The target is an SS18 N-terminal domain-containing protein from Boreoeutheria, possibly a single domain of it.

Target sequence: MLLLSPHLTTTELKAYLPSVLLLMDWLRGKVETIQRLLEENDQLIRCIVEYQNKGRANECIQCQLVLHRNLIYLATIADASPTSTSKAME

Starting minibinder: DEELKADVEEFIKRYEKLKDRNKKIMDFVKKHMPPSDQSEEIYDLLQKNDDRFDKTITLLKAMLAAVEDGDPAKVLALALALA

Computed backbone of the complex, before any changes:
Amino acid sequence: MLLLSPHLTTTELKAYLPSVLLLMDWLRGKVETIQRLLEENDQLIRCIVEYQNKGRANECIQCQLVLHRNLIYLATIADASPTSTSKAME
Amino acid sequence: DEELKADVEEFIKRYEKLKDRNKKIMDFVKKHMPPSDQSEEIYDLLQKNDDRFDKTITLLKAMLAAVEDGDPAKVLALALALA
């Protein structure tokens, strides 16, 4: 009986696997969102430097405000869980 | 089982790339943004993201090891910790 005790049987896998698969799917969506935000932030950083160099203070400030908001959203997503995310989005 | 292992490996790879991109943004901010209260907070948020990416990568690597060891209770516990 050593074969089945230390490892999941088919029934035990059935109980655990759906939860793990749901989390992996949620993590996939989270990764996609983080990736998009980091891509936007990379563009914003480049715009900040360009506007600074051109003396366009108003445009530079606007990019900094968006970057700041995106980083706050990133922190929220990074701390989010499936339960927390569902509650927060209601 | 082997599909779960591949998924966890892919997530590790994706998070390592996200950490690298976040680190490049941190370096760019430090090099190019003049010091201010806002630029300090921007850098601090980026640093906290780097710490969170490290923690996530660590948990995913532990999850990979648990999958390889055939320890499904540990796999589930680590998946919940990632949440």

All structures and outcomes here are computed predictions, and none has been checked by experiment.

## Step 1

Problem: Binder R21 rests on target L38 and E39, and binder M63 on target M24. How does R21A+M63F compare with the starting design?

Solution: It comes out behind in the prediction. F63 still meets target M24, but A21 only grazes target L38. Losing the long side chain may be the cost, though either change could be responsible.

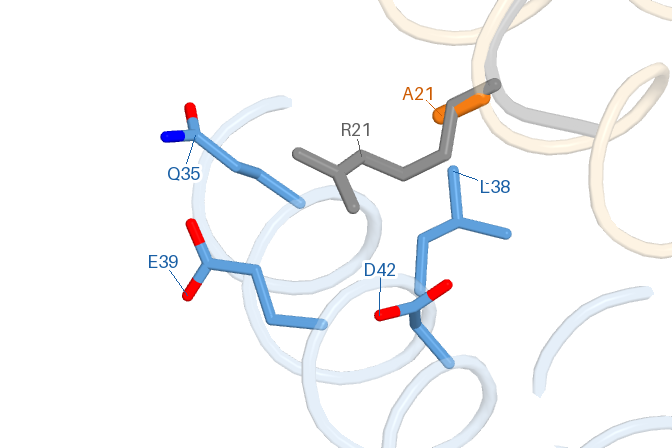
R21A near target L38, E39 and D42, with the old side chain gray, the new one orange and target residues blue. Throughout, dashed lines are the polar contacts of just the one model drawn; the description keeps to bonds found in a majority of the models.

## Step 2

Problem: Binder P34, in a loop, hardly reaches target Q52. What does P34D do?

Solution: Predicted affinity is higher, so this design becomes the incumbent, the best so far. D34 lies against target Q52 and hydrogen-bonds to it through both backbone and side chain. Proline has neither a backbone NH nor a polar side chain, which probably explains the gain.

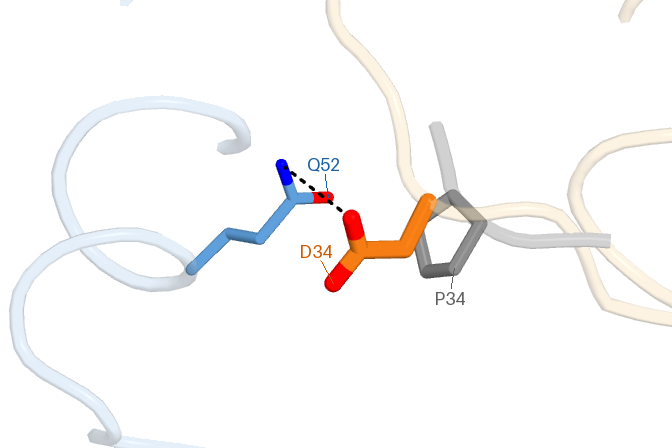
P34D beside target Q52.

## Step 3

Problem: Binder L18 sits against target I34, Q35 and L38, while binder L80 touches target L23. How does L18R+L80A fare?

Solution: It scores far below the incumbent and is dropped. R18 hydrogen-bonds to the backbone of target V31 and still touches I34 and L38, but brings charge into a greasy patch. A80 nearly loses target L23. Either could weaken the nonpolar interface.

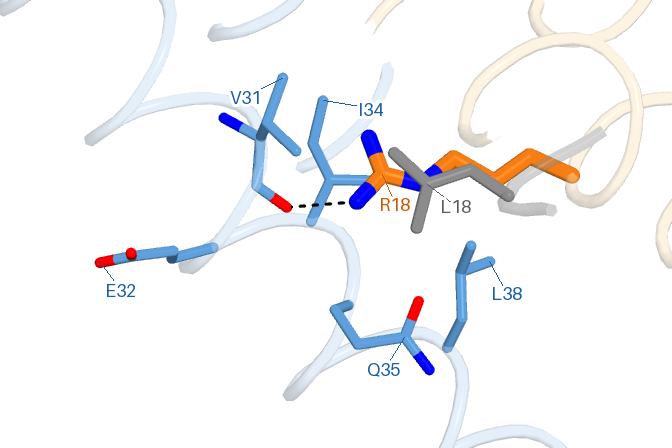
L18R among target V31, I34, Q35 and L38.

## Step 4

Problem: Binder D34 hydrogen-bonds to target Q52, and binder R52 touches target A75 and pairs with D79. What follows from D34N+R52M?

Solution: The prediction is about level, and the incumbent stays. N34 keeps the hydrogen bonds, while M52 trades the salt bridge for packing on target A78 and D79. Neither charge seems essential, unless opposing effects cancel.

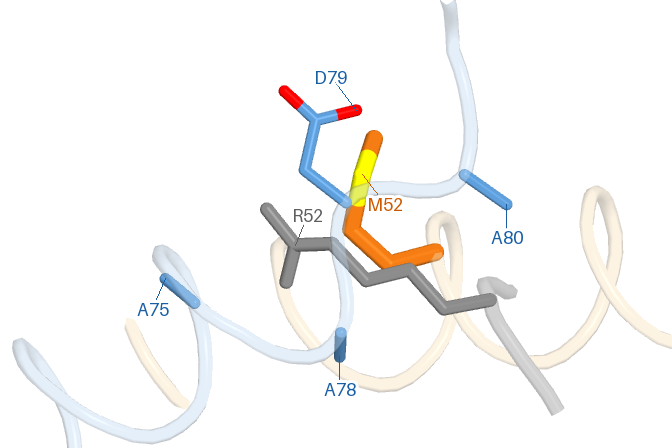
R52M near target A75, A78 and D79.

## Step 5

Problem: Binder F11, on the first helix, nestles among target M24, L27, R28 and V31. What is the effect of F11W?

Solution: The design is far less likely to bind, by the model, so F11 stays. W11 retains only target M24 and L27, and binder L4 and V75 lose target V20. The larger ring probably fits poorly and displaces its neighbors.

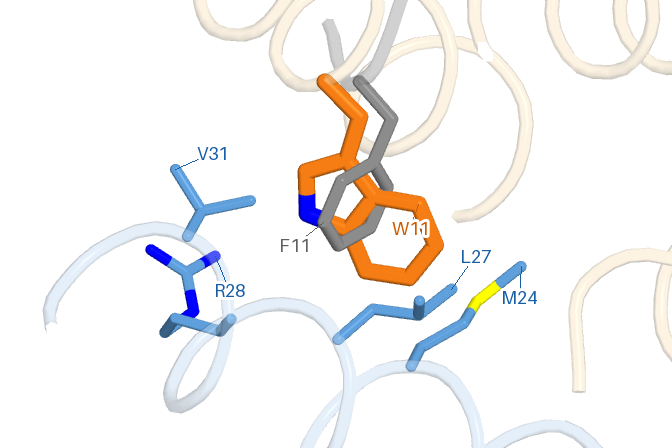
F11W with target M24, L27, R28 and V31.

## Step 6

Problem: Binder I42 contacts target Q64, L67 and L71; binder L76, target Y16 and V20; and binder A83, target P82. Where does I42L+L76Y+A83G land?

Solution: It lands far behind in the prediction and is discarded. L42 exchanges target Q64 for H68, Y76 adds target S19, and G83 makes a backbone hydrogen bond with target S81. Binder D34 loses a hydrogen bond to target Q52, but the contacts do little to explain so large a drop.

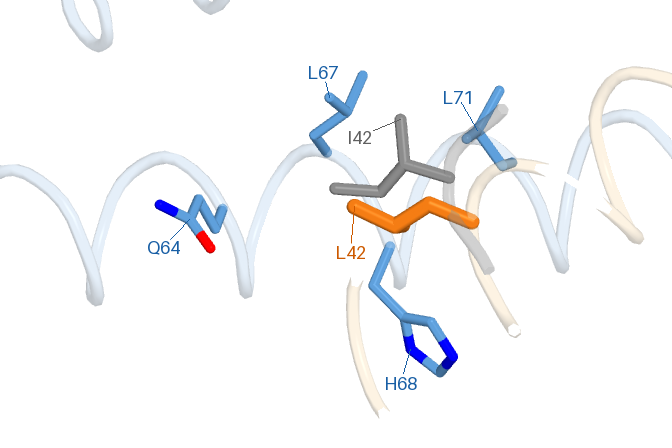
I42L near target Q64, L67, H68 and L71.

## Step 7

Problem: Binder D1 brushes target L13, binder F11 fills the patch from target M24 to V31, and binder I42 meets target Q64, L67 and L71. What about D1S+F11A+I42F?

Solution: Predicted affinity is far lower, and the incumbent holds. S1 has no lasting contact and A11 only skims target M24. F42 adds target H68, while binder M33 loses target I48 and Q64. Removing the F11 ring is a likely cause, although it is not isolated.

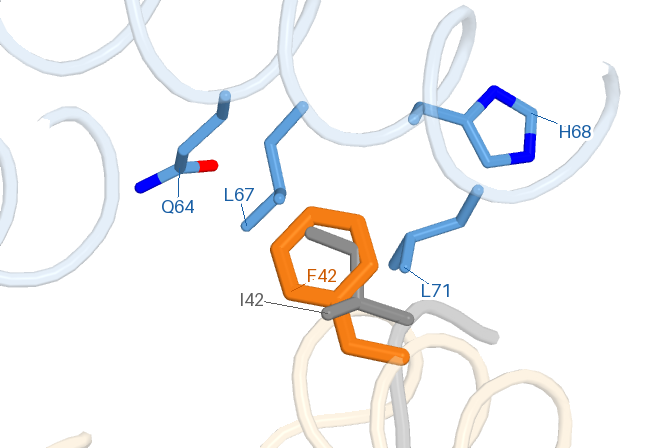
I42F near target Q64, L67, H68 and L71.

## Step 8

Problem: Binder V75, on the third helix, leans on target V20. Does V75I make a difference?

Solution: It scores about even with the incumbent and is not adopted. I75 touches the same residue, so the extra carbon apparently adds little.

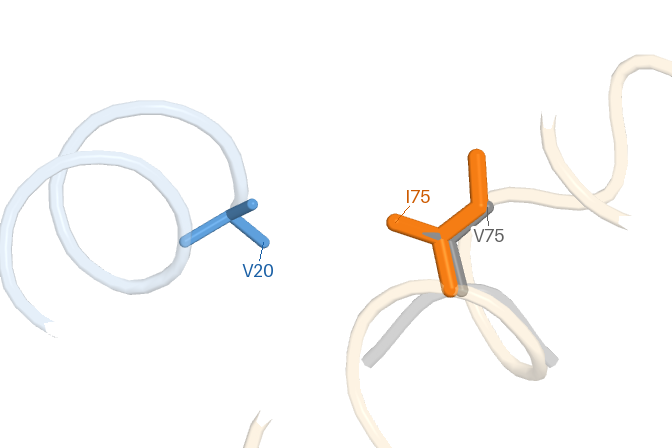
V75I beside target V20.

## Step 9

Problem: Binder M33 lies on target I48 and Q64, binder D34 bonds to target Q52, and binder Q38 hydrogen-bonds to the backbone of target Q64. How does M33L+D34Y+Q38H compare?

Solution: It scores below the incumbent and is set aside. L33 keeps both partners, but Y34 has no stable contact and H38 scarcely reaches target Q64. Binder E41 also loses target H68. The missing hydrogen bonds plausibly account for the decline.

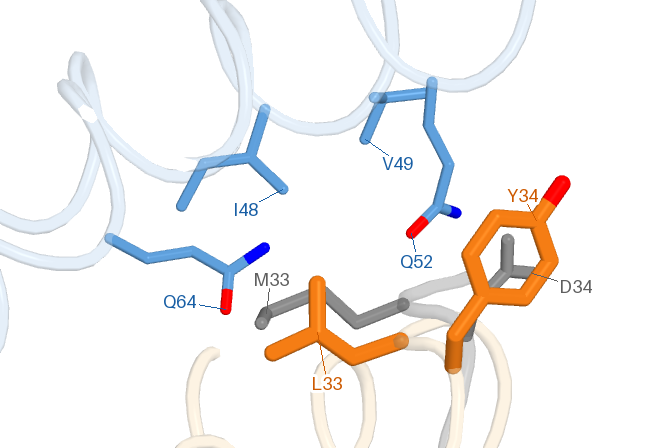
M33L+D34Y near target I48, V49, Q52 and Q64.

## Step 10

Problem: Binder I25 packs against target N41 and I45, and the terminal binder A83 against target P82. What does I25G+A83S bring?

Solution: It comes out ahead in the prediction and becomes the incumbent. G25 hardly touches target I45, and S83 stays on target P82. Salt bridges appear from binder R21 to target D42 and binder D7 to target R28. The first may help, but the second also appears in unsuccessful designs, and neither change can be credited alone.

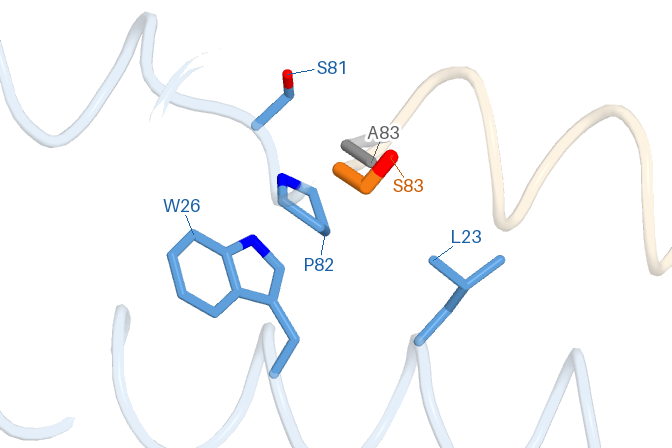
A83S near target L23, W26, S81 and P82.

## Step 11

Problem: Binder F11 covers target M24, L27, R28 and V31. Binder H32 touches target V49 and bonds through its backbone to Q52, and binder S83 meets target P82. How does F11N+H32N+S83A do?

Solution: It is less likely to bind, by the model, and is not kept. N32 preserves both interactions, whereas N11 and A83 make only glancing contacts. A small polar residue is probably a poor substitute for the F11 ring, though the changes are not separated.

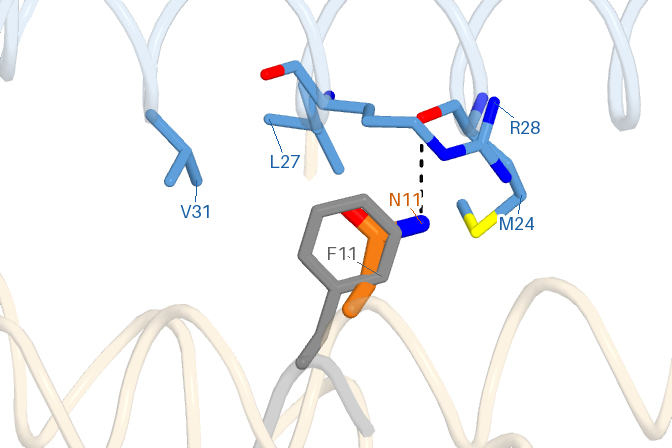
F11N with target M24, L27, R28 and V31.

## Step 12

Problem: Binder M33 reaches from its loop to target I48 and Q64. What happens with M33K?

Solution: It falls far behind in the prediction, so M33 remains. K33 finds no steady partner, and binder H32 loses its backbone bond to target Q52. Methionine and leucine both hold this site, suggesting that it needs a nonpolar side chain.

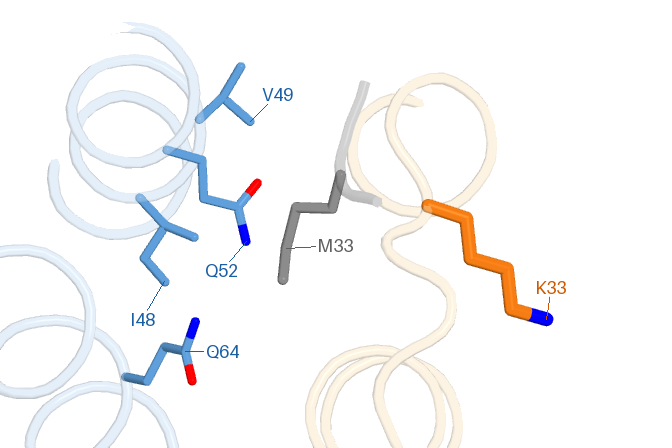
M33K near target I48, V49, Q52 and Q64.

## Step 13

Problem: Binder V75 still rests on target V20. What does V75I do in the current incumbent?

Solution: Predicted affinity is essentially unchanged, and valine stays. I75 again contacts only target V20, which seems to accept either branched side chain.

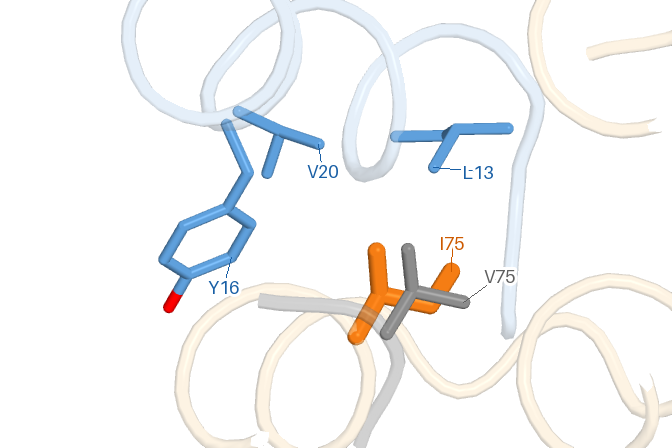
V75I near target L13, Y16 and V20.

## Step 14

Problem: Binder V8 makes only faint contact with target M24. What is the result of V8E?

Solution: It scores below the incumbent and is dropped. E8 touches target M24 just as lightly, so the contacts offer no clear explanation. A charge beside this nonpolar patch may be unfavorable.

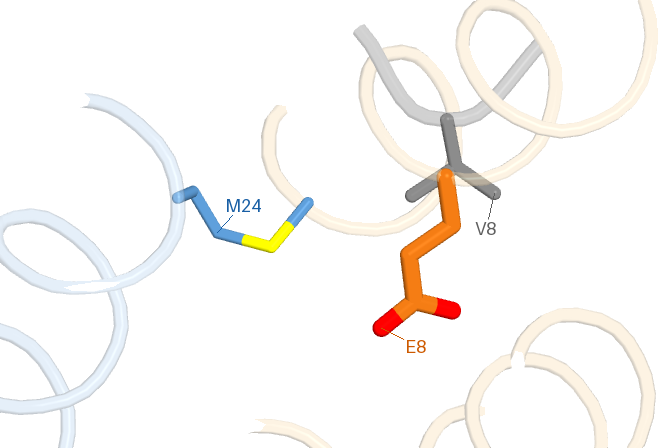
V8E beside target M24.

## Step 15

Problem: Binder R14 touches target V31, pairs with E32 and hydrogen-bonds to Q35. Binder G25 grazes target I45, and binder L46 meets target L71. How does R14G+G25L+L46M fare?

Solution: Predicted affinity is higher, making this the incumbent. G14 gives up the arginine's contacts, L25 packs against target D42 and I45, and M46 keeps target L71. Binder N49 gains target L74 and a hydrogen bond to the L71 backbone. Leucine may fit position 25 well, but bulk alone is no explanation, since glycine replaced isoleucine in an earlier gain. No single change is isolated.

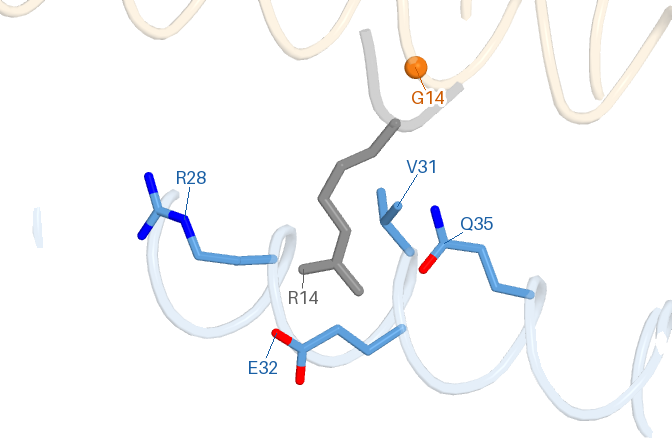
R14G near target R28, V31, E32 and Q35.

## Step 16

Problem: Binder D7 lightly touches target M24 and R28, while binder R21 lies on target L38 and pairs with D42. What comes of D7E+R21K?

Solution: The two designs score about the same, so the incumbent stands. E7 forms a salt bridge with target R28, and K21 keeps the one with target D42. Lysine seems able to replace arginine, and the added charge pair brings no evident benefit.

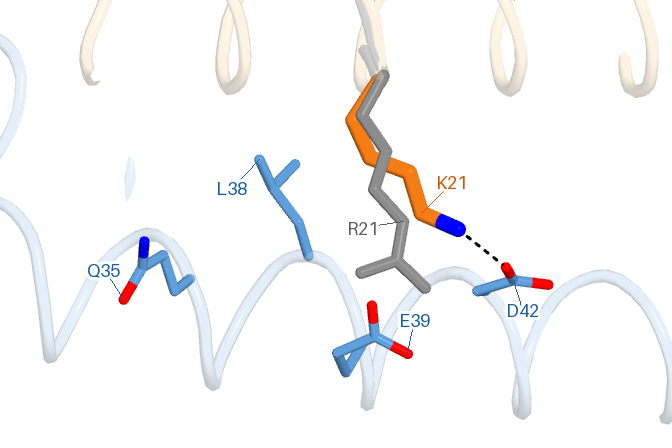
R21K near target L38, E39 and D42.

## The resulting design

The best design carries R14G+I25L+P34D+L46M+A83S. It scores far above the start, and its interface is predicted with confidence.

Final sequence: DEELKADVEEFIKGYEKLKDRNKKLMDFVKKHMDPSDQSEEIYDLMQKNDDRFDKTITLLKAMLAAVEDGDPAKVLALALALS

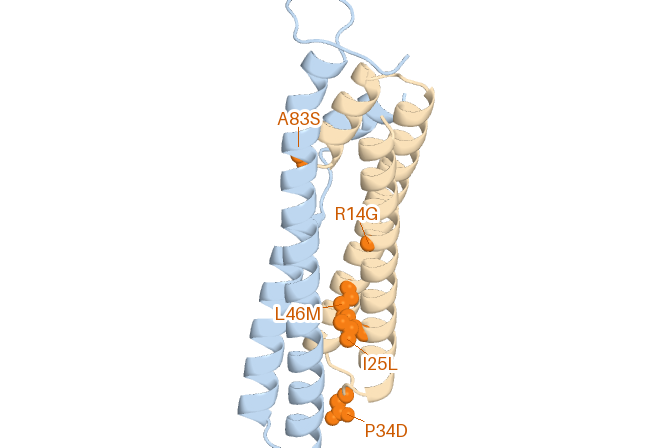
The final complex, with the target pale blue, the binder pale orange and side chains that differ from the start as orange spheres.

## What this target wants

The predictions favor broad nonpolar packing along the target's helices. The best-supported anchors are binder F11, on target M24, L27, R28 and V31, and binder M33, on target I48 and Q64. Binder L18 covers target I34 and L38, and binder I42 covers target L67 and L71. Both seem worth keeping, though they were only altered alongside other changes. Binder L25, M46 and L76 extend the packing, and position 75 takes valine or isoleucine.

Among polar contacts, the model favors aspartate or asparagine at binder position 34, hydrogen-bonding to target Q52. A long positive side chain at 21 suits target L38 and D42. The salt bridges from binder positions 7, 14 and 52 appear dispensable.

The predictions argue against tryptophan at binder position 11, lysine at 33 and glutamate at 8. Less certainly, they also discourage small residues at 11, arginine at 18 and tyrosine at 34.